Side-chain replacements in a minibinder against a putative Flavobacteriaceae glycosyltransferase

An aspartate flanked by two others in one short loop marks this site on a putative glycosyltransferase from Flavobacteriaceae. Beside that acidic patch lie strands rich in hydrophobic residues, against which an 86-residue minibinder is modelled. All structures and binding effects described here come from computation, and none has been measured.

Target sequence: MTKKVSIIVPCYNQAHYLKDALRSVLCQTFTNWECIIVNDGSPDNTKTIASQWCAKDDRFVYLEKQNGGLSSARNAGIQIAKGEFILPLDADDLIHQEYLEKLVPVLNQNKKLAIVSCYSNFL

Starting binder: QRRRHPDFGPLLIRFIVRPPSPPVQRLIERLRRRLRRRRLNRRERRRLILDYFNRLLRLRRREKRRARRRGRSRPTPQFLINIAPA

Modelled complex:
């Protein structure tokens, strides 16, 4: 199955925000995505929370690595990403349920565009 | 004093609703200049775009932390990226 978007959620010591971030991903009206949760060696219960989400929906993918900082975690997620487009989402952020539905066509209709951006609270 | 290159101007990055902050604008302008350099192959373009994407995300995180320290809920943009554009 070919994925259109890989959502990369790097997480370190932010397990208490992670559930809300992942729910905002699950609620996307655009459905052709994978979500790669990258645990950057968290000391909290990040692994437990991420594992529960992967068990409930096979679009969630868990990747664990030794702590190396958010950029290294994000790059590790990008390295295994199968999606044509990348959406990084910090574990303490939310994304509007229509973000992908509204923005994927912008990139898809113009293959020369590298980046499209929108403030989620204005959708 | 640079003239706009039509092939890279409006097609590289599109911001919907609000313009980017000045630091983000400067970073985008730098990326645009580097992409206009002669004959990057596909691998080199992808690497450059990914490098600047990571720089954009570091800026976004810094701006978000600054707003949080000031006790303000400030909108920050999210980025959707094609790291291998045509």
């Amino acid at each position: 199955m070919t994925k259109k978007v890989s959502i990369i959620v790097p997480c370190y010591n932010q397990a208490h925000y992670l559930k809300d971030a992942l729910r905002s991903v699950l609620c996307q009206t655009f459905t052709n995505w994978e979500c790669i949760i990258v645990n950057d060696g968290s000391p909290d219960n990040t692994k437990t929370i991420a594992s529960q989400w992967c068990a409930k929906d096979d679009r969630f993918v868990y990747l664990e690595k030794q702590n190396g900082g958010l950029s290294s975690a994000r790059n590790a997620g990008i390295q295994i990403a199968k999606g044509e487009f990348i959406l990084p989402l910090d574990a303490d952020d939310l994304i509007h349920q229509e973000y992908l539905e509204k923005l994927v066509p912008v990139l898809n209709q113009n293959k020369k565009l590298a980046i499209v951006s929108c403030y989620s609270n204005f959708l | 004093q640079r003239r706009r290159h039509p092939d890279f101007g409006p097609l590289l990055i599109r911001f919907i609703v609000r313009p980017p902050s000045p630091p983000v604008q400067r970073l985008i302008e730098r990326l645009r200049r580097r992409l206009r350099r002669r004959r990057l192959n596909r691998r080199e373009r992808r690497r450059l775009i990914l490098d600047y994407f990571n720089r954009l995300l570091r800026l976004r995180r810094r701006e978000k932390r600054r707003a949080r320290r000031r006790g303000r809920s400030r909108p920050t943009p999210q980025f959707l990226i094609n790291i291998a554009p045509a």

That aspartate is the target's Asp92, and its neighbours are Asp90 and Asp93. The binder's second helix meets them with Arg60, Lys64 and Arg68. The binder's strand pairs with the target's backbone at Ile86, Val116 and Cys118, while its N-terminal loop runs along target residues Leu113 to Phe122. Each trial makes two replacements in the reference, the best design so far, and is compared with it. Neither replacement is tested alone, so explanations are inferences.

The first trial scores I81Q/A86V, and the predicted verdict is a large loss. In the binder's strand, Gln81 keeps its backbone hydrogen bond to the target's Ile86 but gives up isoleucine's packing against Ile86 and Ile115. A polar amide probably suits these hydrocarbon neighbours poorly. At the binder's C-terminus, Val86 also loses alanine's hold on the target's Lys111.

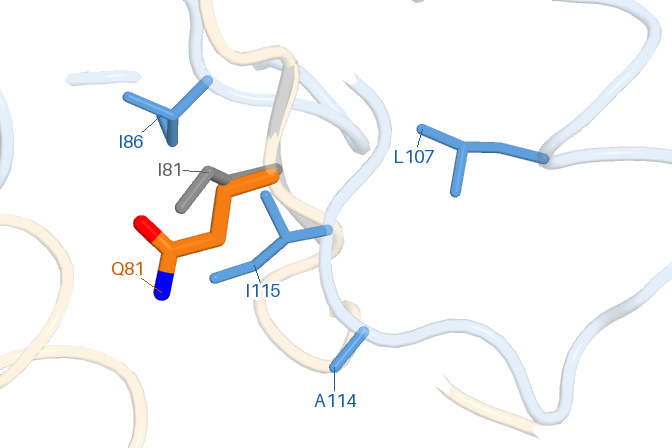
I81Q near the target's Ile86 and Ile115, with the old side chain gray, the new one orange and target residues blue. These views use one predicted model apiece and draw its polar contacts as dashes; a bond that most other predictions lack is treated as absent in the text.

When introduced into this binder, L11F/F79W is predicted to impair binding. Phe11, in the binder's loop, loses a backbone hydrogen bond to the target's Leu113. On the strand, Trp79 still touches the target's Ile115 but no longer Ser117, so the larger ring brings no extra packing.

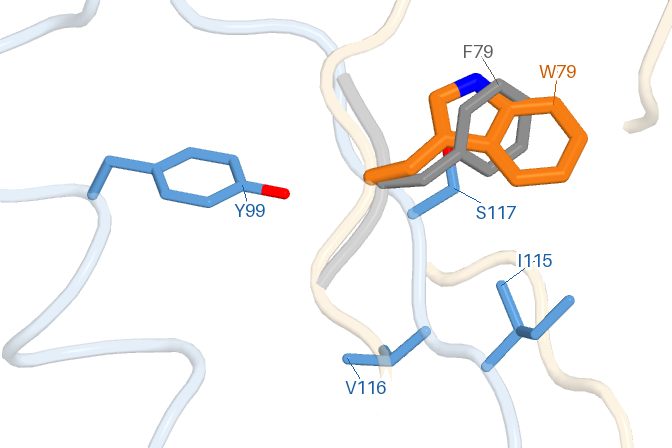
F79W with the target's Ile115, Val116 and Ser117.

R18E/R60Q disfavors binding in the model. Binder loop residue 18 leaves the target's Tyr119 and Phe122, and neutral Gln60 cannot replace arginine's salt bridges to the target's Asp90 and Asp93. The binder's Lys64 loses its bridge to Asp92 too, suggesting a wider loosening at the acidic patch.

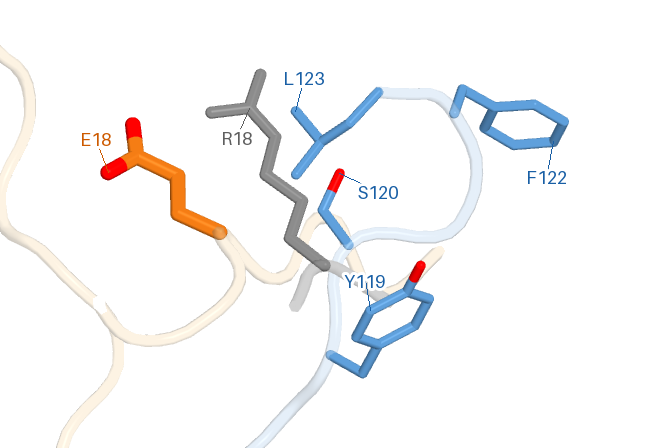
R18E with the target's Tyr119 and Phe122.

For I13V/L56A, the computed verdict is a loss. Val13 in the binder's loop still rests on the target's Ile115, while helix residue 56 loses a marginal contact with it. Both side chains shrink, which may thin the hydrophobic cover there, but these small contact changes explain little.

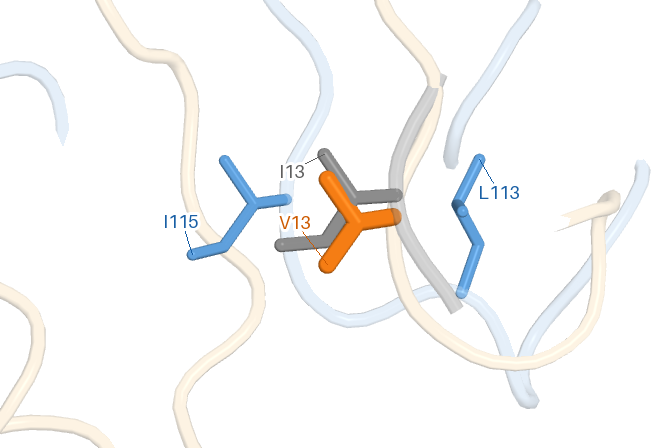
I13V beside the target's Leu113 and Ile115.

Introducing P75E/T76L improves predicted binding. At the start of the binder's strand, Thr76 only grazes the target's Tyr119, whereas Leu76 forms a backbone hydrogen bond with Ser120 and lies against Phe122. Glu75 largely gives up proline's packing on the target's Tyr119 and Asn121. Longer strand pairing and a nonpolar partner for Phe122 plausibly outweigh that cost. This design becomes the reference.

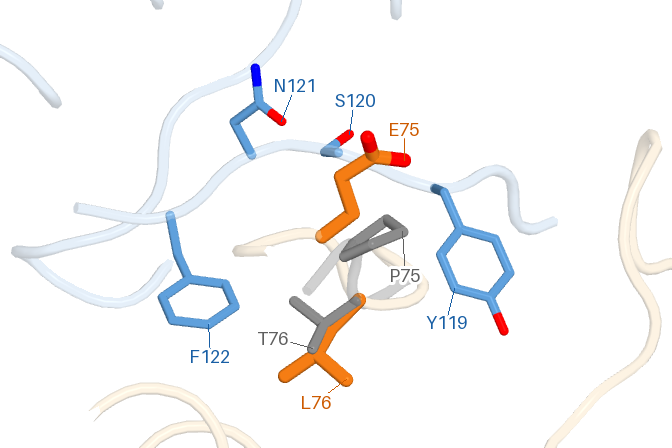
P75E/T76L with the target's Tyr119, Ser120, Asn121 and Phe122.

F15T/R60S strongly disfavors binding in the prediction. Thr15 in the binder's loop scarcely reaches the target's Ser117, where the phenyl ring had packed. Ser60 is short and uncharged, and both of its predecessor's salt bridges, to the target's Asp90 and Asp93, disappear.

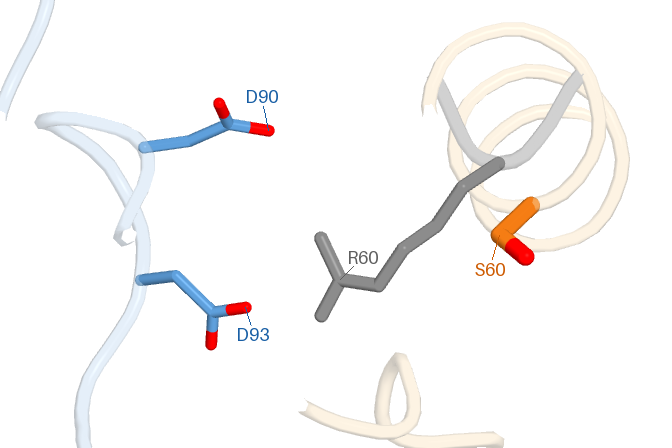
R60S opposite the target's Asp90 and Asp93.

The computed verdict on L76N/F79L is a large loss. The binder's polar Asn76 keeps neither the bond to the target's Ser120 nor the packing on Phe122. Leu79, like tryptophan earlier, retains the target's Ile115 but misses Ser117, so phenylalanine may be the best fit of the three for spanning both.

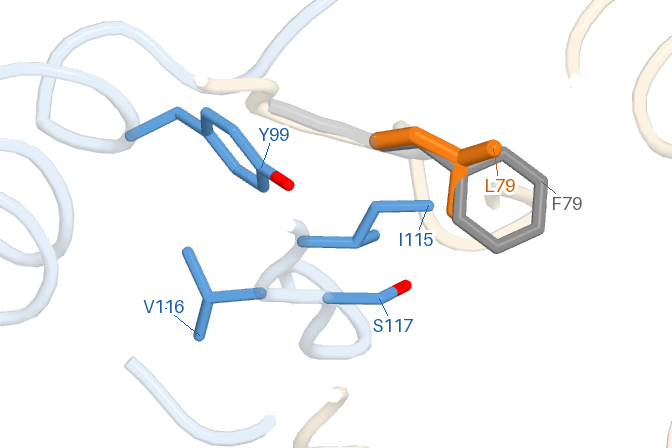
F79L with the target's Ile115, Val116 and Ser117.

In this binder, R18K/R60H is expected to impair binding. Lys18 keeps contact with the target's Tyr119 and adds Phe122, but His60, shorter than arginine and mostly neutral, makes no salt bridge. Glutamine, serine and histidine all leave the target's Asp90 and Asp93 without this partner, which points to a need for both reach and positive charge.

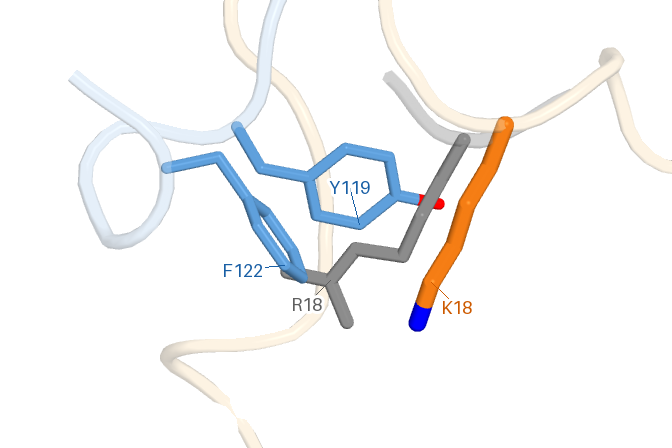
R18K with the target's Tyr119 and Phe122.

P77L/I83L works against predicted binding. Locally, contacts grow: the binder's Leu77 adds the target's Cys118 to Tyr119, and Leu83 settles against the target's Ile86. However, the binder's N-terminal loop loses contacts with target residues Val106, Ala114 and Ile115. That disturbance, or the loss of proline's rigidity, may be the cost.

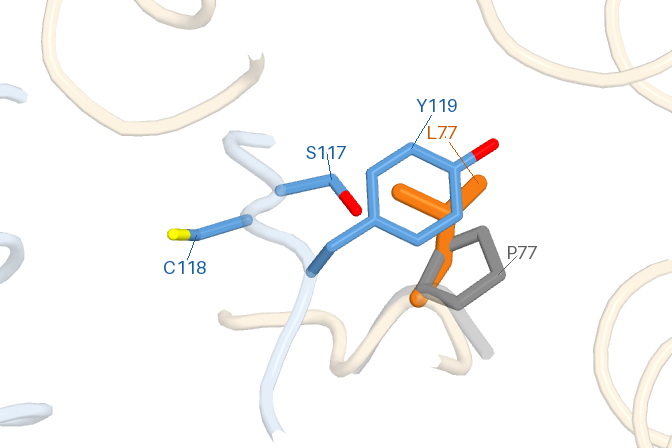
P77L beside the target's Ser117, Cys118 and Tyr119.

Scoring L56F/K64E gives a large predicted loss. In the binder's helix, Phe56 packs more fully on the target's Ile115. Glu64, though, trades salt bridges with all three target aspartates for a negative charge near Asp92, and the binder's Arg60 lets go of Asp90. Charge repulsion is the likeliest explanation.

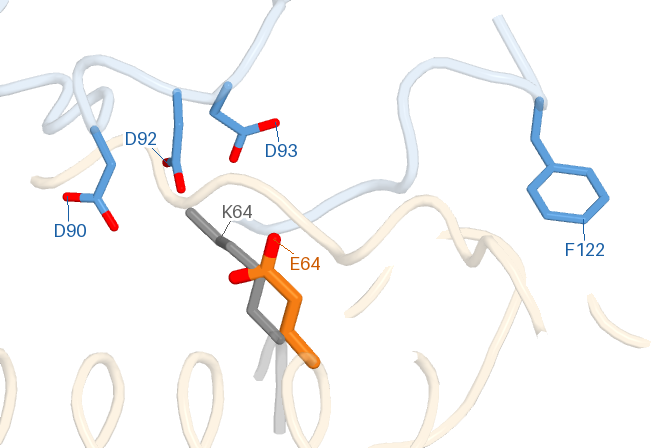
K64E with the target's Asp90, Asp92, Asp93 and Phe122.

Once introduced, R74N/Q78T impairs modelled binding. The binder's Arg74, just before the strand, packs and hydrogen-bonds with the target's Phe122 and Leu123, and asparagine does neither. Thr78 preserves strand pairing with the target's Cys118 and bonds to Tyr99, but seems too short for glutamine's contacts with Asp93 and Leu87.

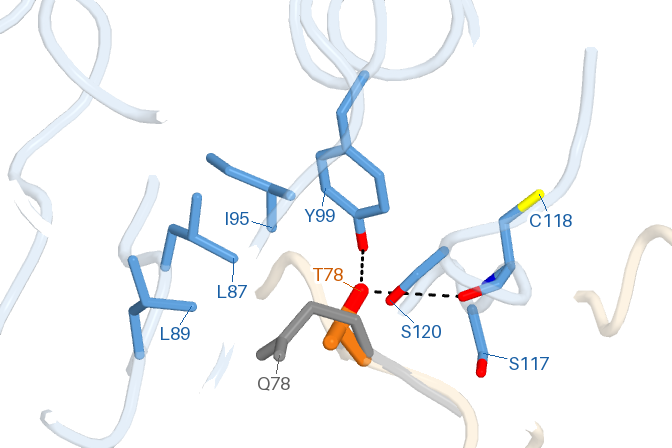
Q78T among the target's Leu87, Tyr99, Cys118 and Ser120.

A67W/N82F is computed to disfavor binding strongly. Trp67 in the binder's helix grazes the target's Phe122 just as alanine does. Strand residue Phe82 keeps its backbone bond to the target's Ala114 but shifts its packing from Ala114 to Glu84. The binder's Arg68 and Arg74 both lose hold of Phe122, perhaps displaced by the added bulk.

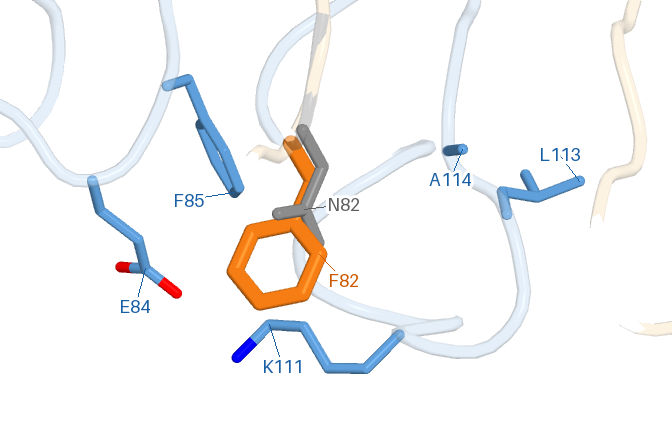
N82F with the target's Glu84, Phe85 and Ala114.

The predicted verdict on R68K/R74Y is a loss. The binder's Lys68 still bridges to the target's Asp92 but drops its contact with Phe122, while Tyr74 retains Phe122. Neither keeps arginine's hydrogen bond to the backbone of the target's Leu123. Charge alone thus seems not to reproduce what a guanidinium group offers here.

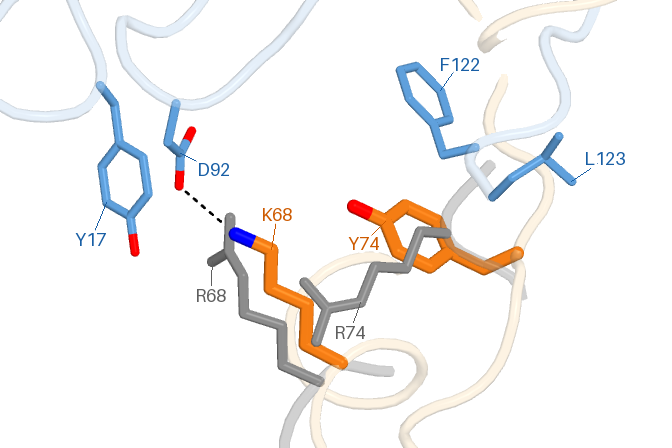
R68K/R74Y with the target's Asp92, Phe122 and Leu123.

Placed in this binder, Q78W/A86E weakens predicted binding. Trp78 spreads over the target's Leu89, Leu94 and Ile95, yet loses glutamine's hydrogen bond to Asp93 and its packing on Leu87. The binder's Glu86 keeps only a backbone bond to the target's Lys111, with no salt bridge. The broader hydrophobic contact apparently fails to repay these losses.

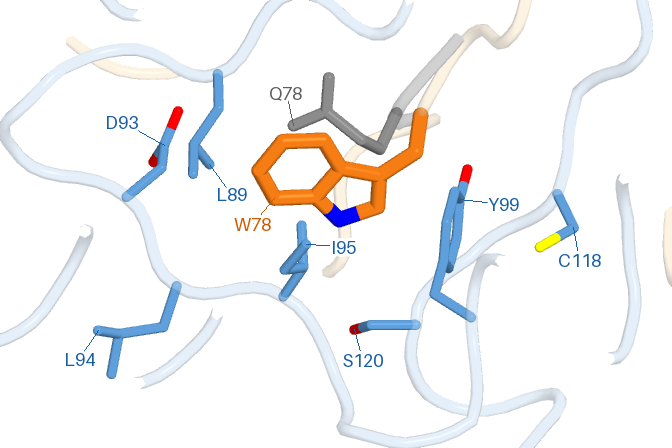
Q78W among the target's Leu89, Asp93, Leu94, Ile95 and Tyr99.

I13P/I81V favors binding in the model. The binder's N-terminal loop relocates: residue 13 leaves the target's Ile115 for Leu94 and Ile95, Leu11 meets the target's Leu123, and the backbones of Leu12 and Arg14 bond to the target's Asn121. Proline restricts the backbone and may encourage this path. Val81 loses contact with the target's Pro88 but, unlike glutamine, keeps its packing on Ile115. This design becomes the reference.

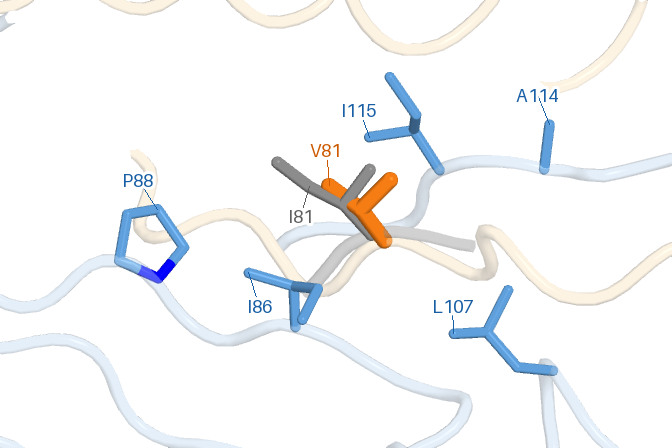
I81V with the target's Ile86, Pro88 and Ile115.

P6Y/R74N scores as a large predicted loss. The binder's Tyr6 finds the target's Lys102, where proline has no lasting contact, but Asn74 again abandons the target's Phe122 and Leu123. The binder's loop also loses its new contacts with target residues Leu94, Asn121 and Leu123, so the damage probably extends beyond the replaced positions.

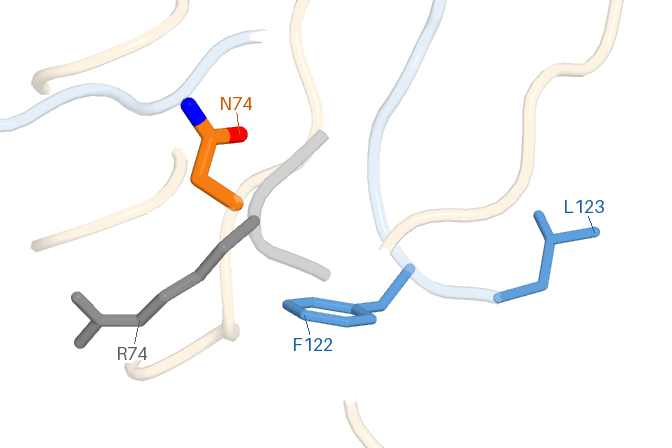
R74N beside the target's Phe122 and Leu123.

Introducing G9Q/Q78T is predicted to impair binding. The binder's Gln9 gains a backbone hydrogen bond to the target's His96, and Thr78 bonds to the target's Tyr99 and Ser120 while again missing Asp93 and Leu87. The same loop contacts vanish as in the previous trial, possibly because that path needs glycine's flexibility.

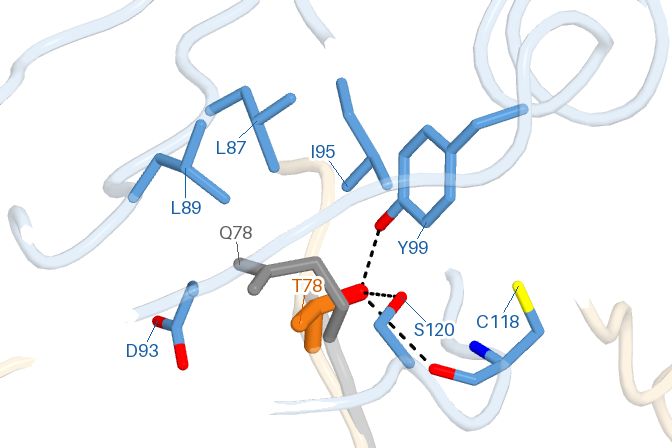
Q78T with the target's Leu87, Asp93, Tyr99 and Ser120.

P6Y/P10V, within the binder's N-terminal loop, strongly disfavors predicted binding. Tyr6 makes no lasting contact, while Val10 packs on the target's Leu103 and pairs with the backbone of Ser117. The loop's hold on target residues Leu94, Asn121 and Leu123 is lost, suggesting that these prolines shape it without touching the target.

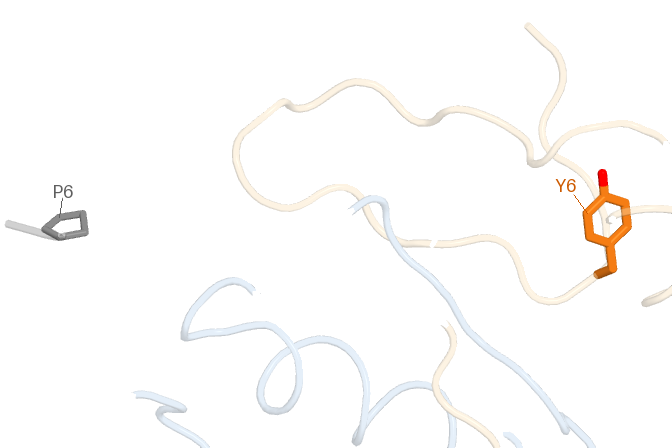
P6Y, with the old binder laid onto the new pose and no target residue close enough to draw.

For H5E/P6Y, the computed verdict is a large loss. The binder's Glu5, like histidine, stays clear of the target, and Tyr6 merely brushes the target's Asn121. Direct contacts do not explain the result, but the same loop contacts disappear again. Every trial containing P6Y fares much worse, consistent with a structural role for Pro6.

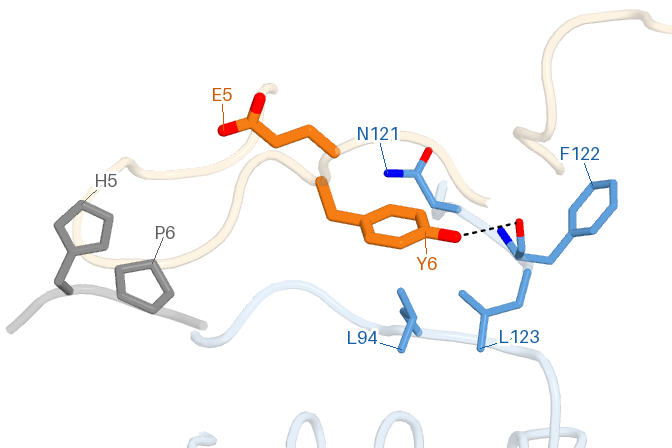
H5E/P6Y near the target's Leu94, Asn121, Phe122 and Leu123, with the old binder laid onto the new pose.

The best design overall carries I13P/P75E/T76L/I81V. It is predicted to bind far better than the starting binder, and its interface is modelled with confidence.

Final binder: QRRRHPDFGPLLPRFIVRPPSPPVQRLIERLRRRLRRRRLNRRERRRLILDYFNRLLRLRRREKRRARRRGRSRELPQFLVNIAPA

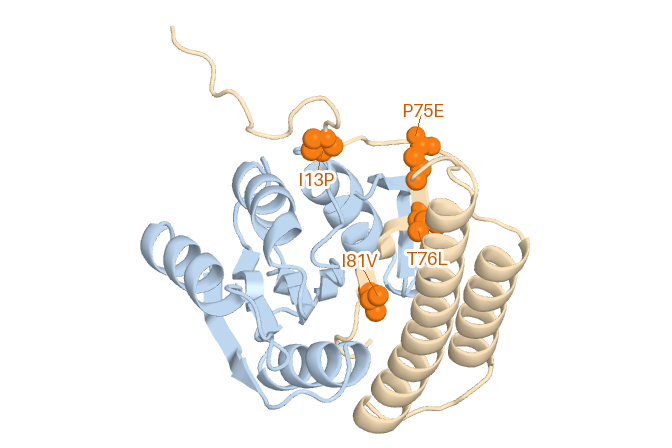
The whole final complex, with the target pale blue, the binder pale orange and side chains that differ from the start as orange spheres.

The predictions favor a binder that meets the target's Asp90, Asp92 and Asp93 with long, positive side chains: Arg60, Lys64 and Arg68. They also favor a strand paired with the target's backbone from Ala114 to Ser120. Along it, binder positions 76 and 81 appear to want aliphatic side chains, facing the target's Phe122 and Ile115 respectively. Position 79 suits phenylalanine, and position 78 a glutamine that reaches the target's Asp93. The binder's Arg74 holds the target's Phe122 and Leu123. Its Leu80, never varied, sits in a hydrophobic pocket that includes the target's Phe85, Leu87, Leu103 and Val116.

In the binder's N-terminal loop, the predictions favor Pro13 against the target's Leu94 and Ile95, with Pro6, Gly9 and Pro10 left in place. They argue against neutral or acidic residues opposite the aspartates, polar residues at binder positions 76 and 81, and bulky aromatics added merely to enlarge the contact surface. Because every replacement comes with a partner, these preferences remain inferences about single positions.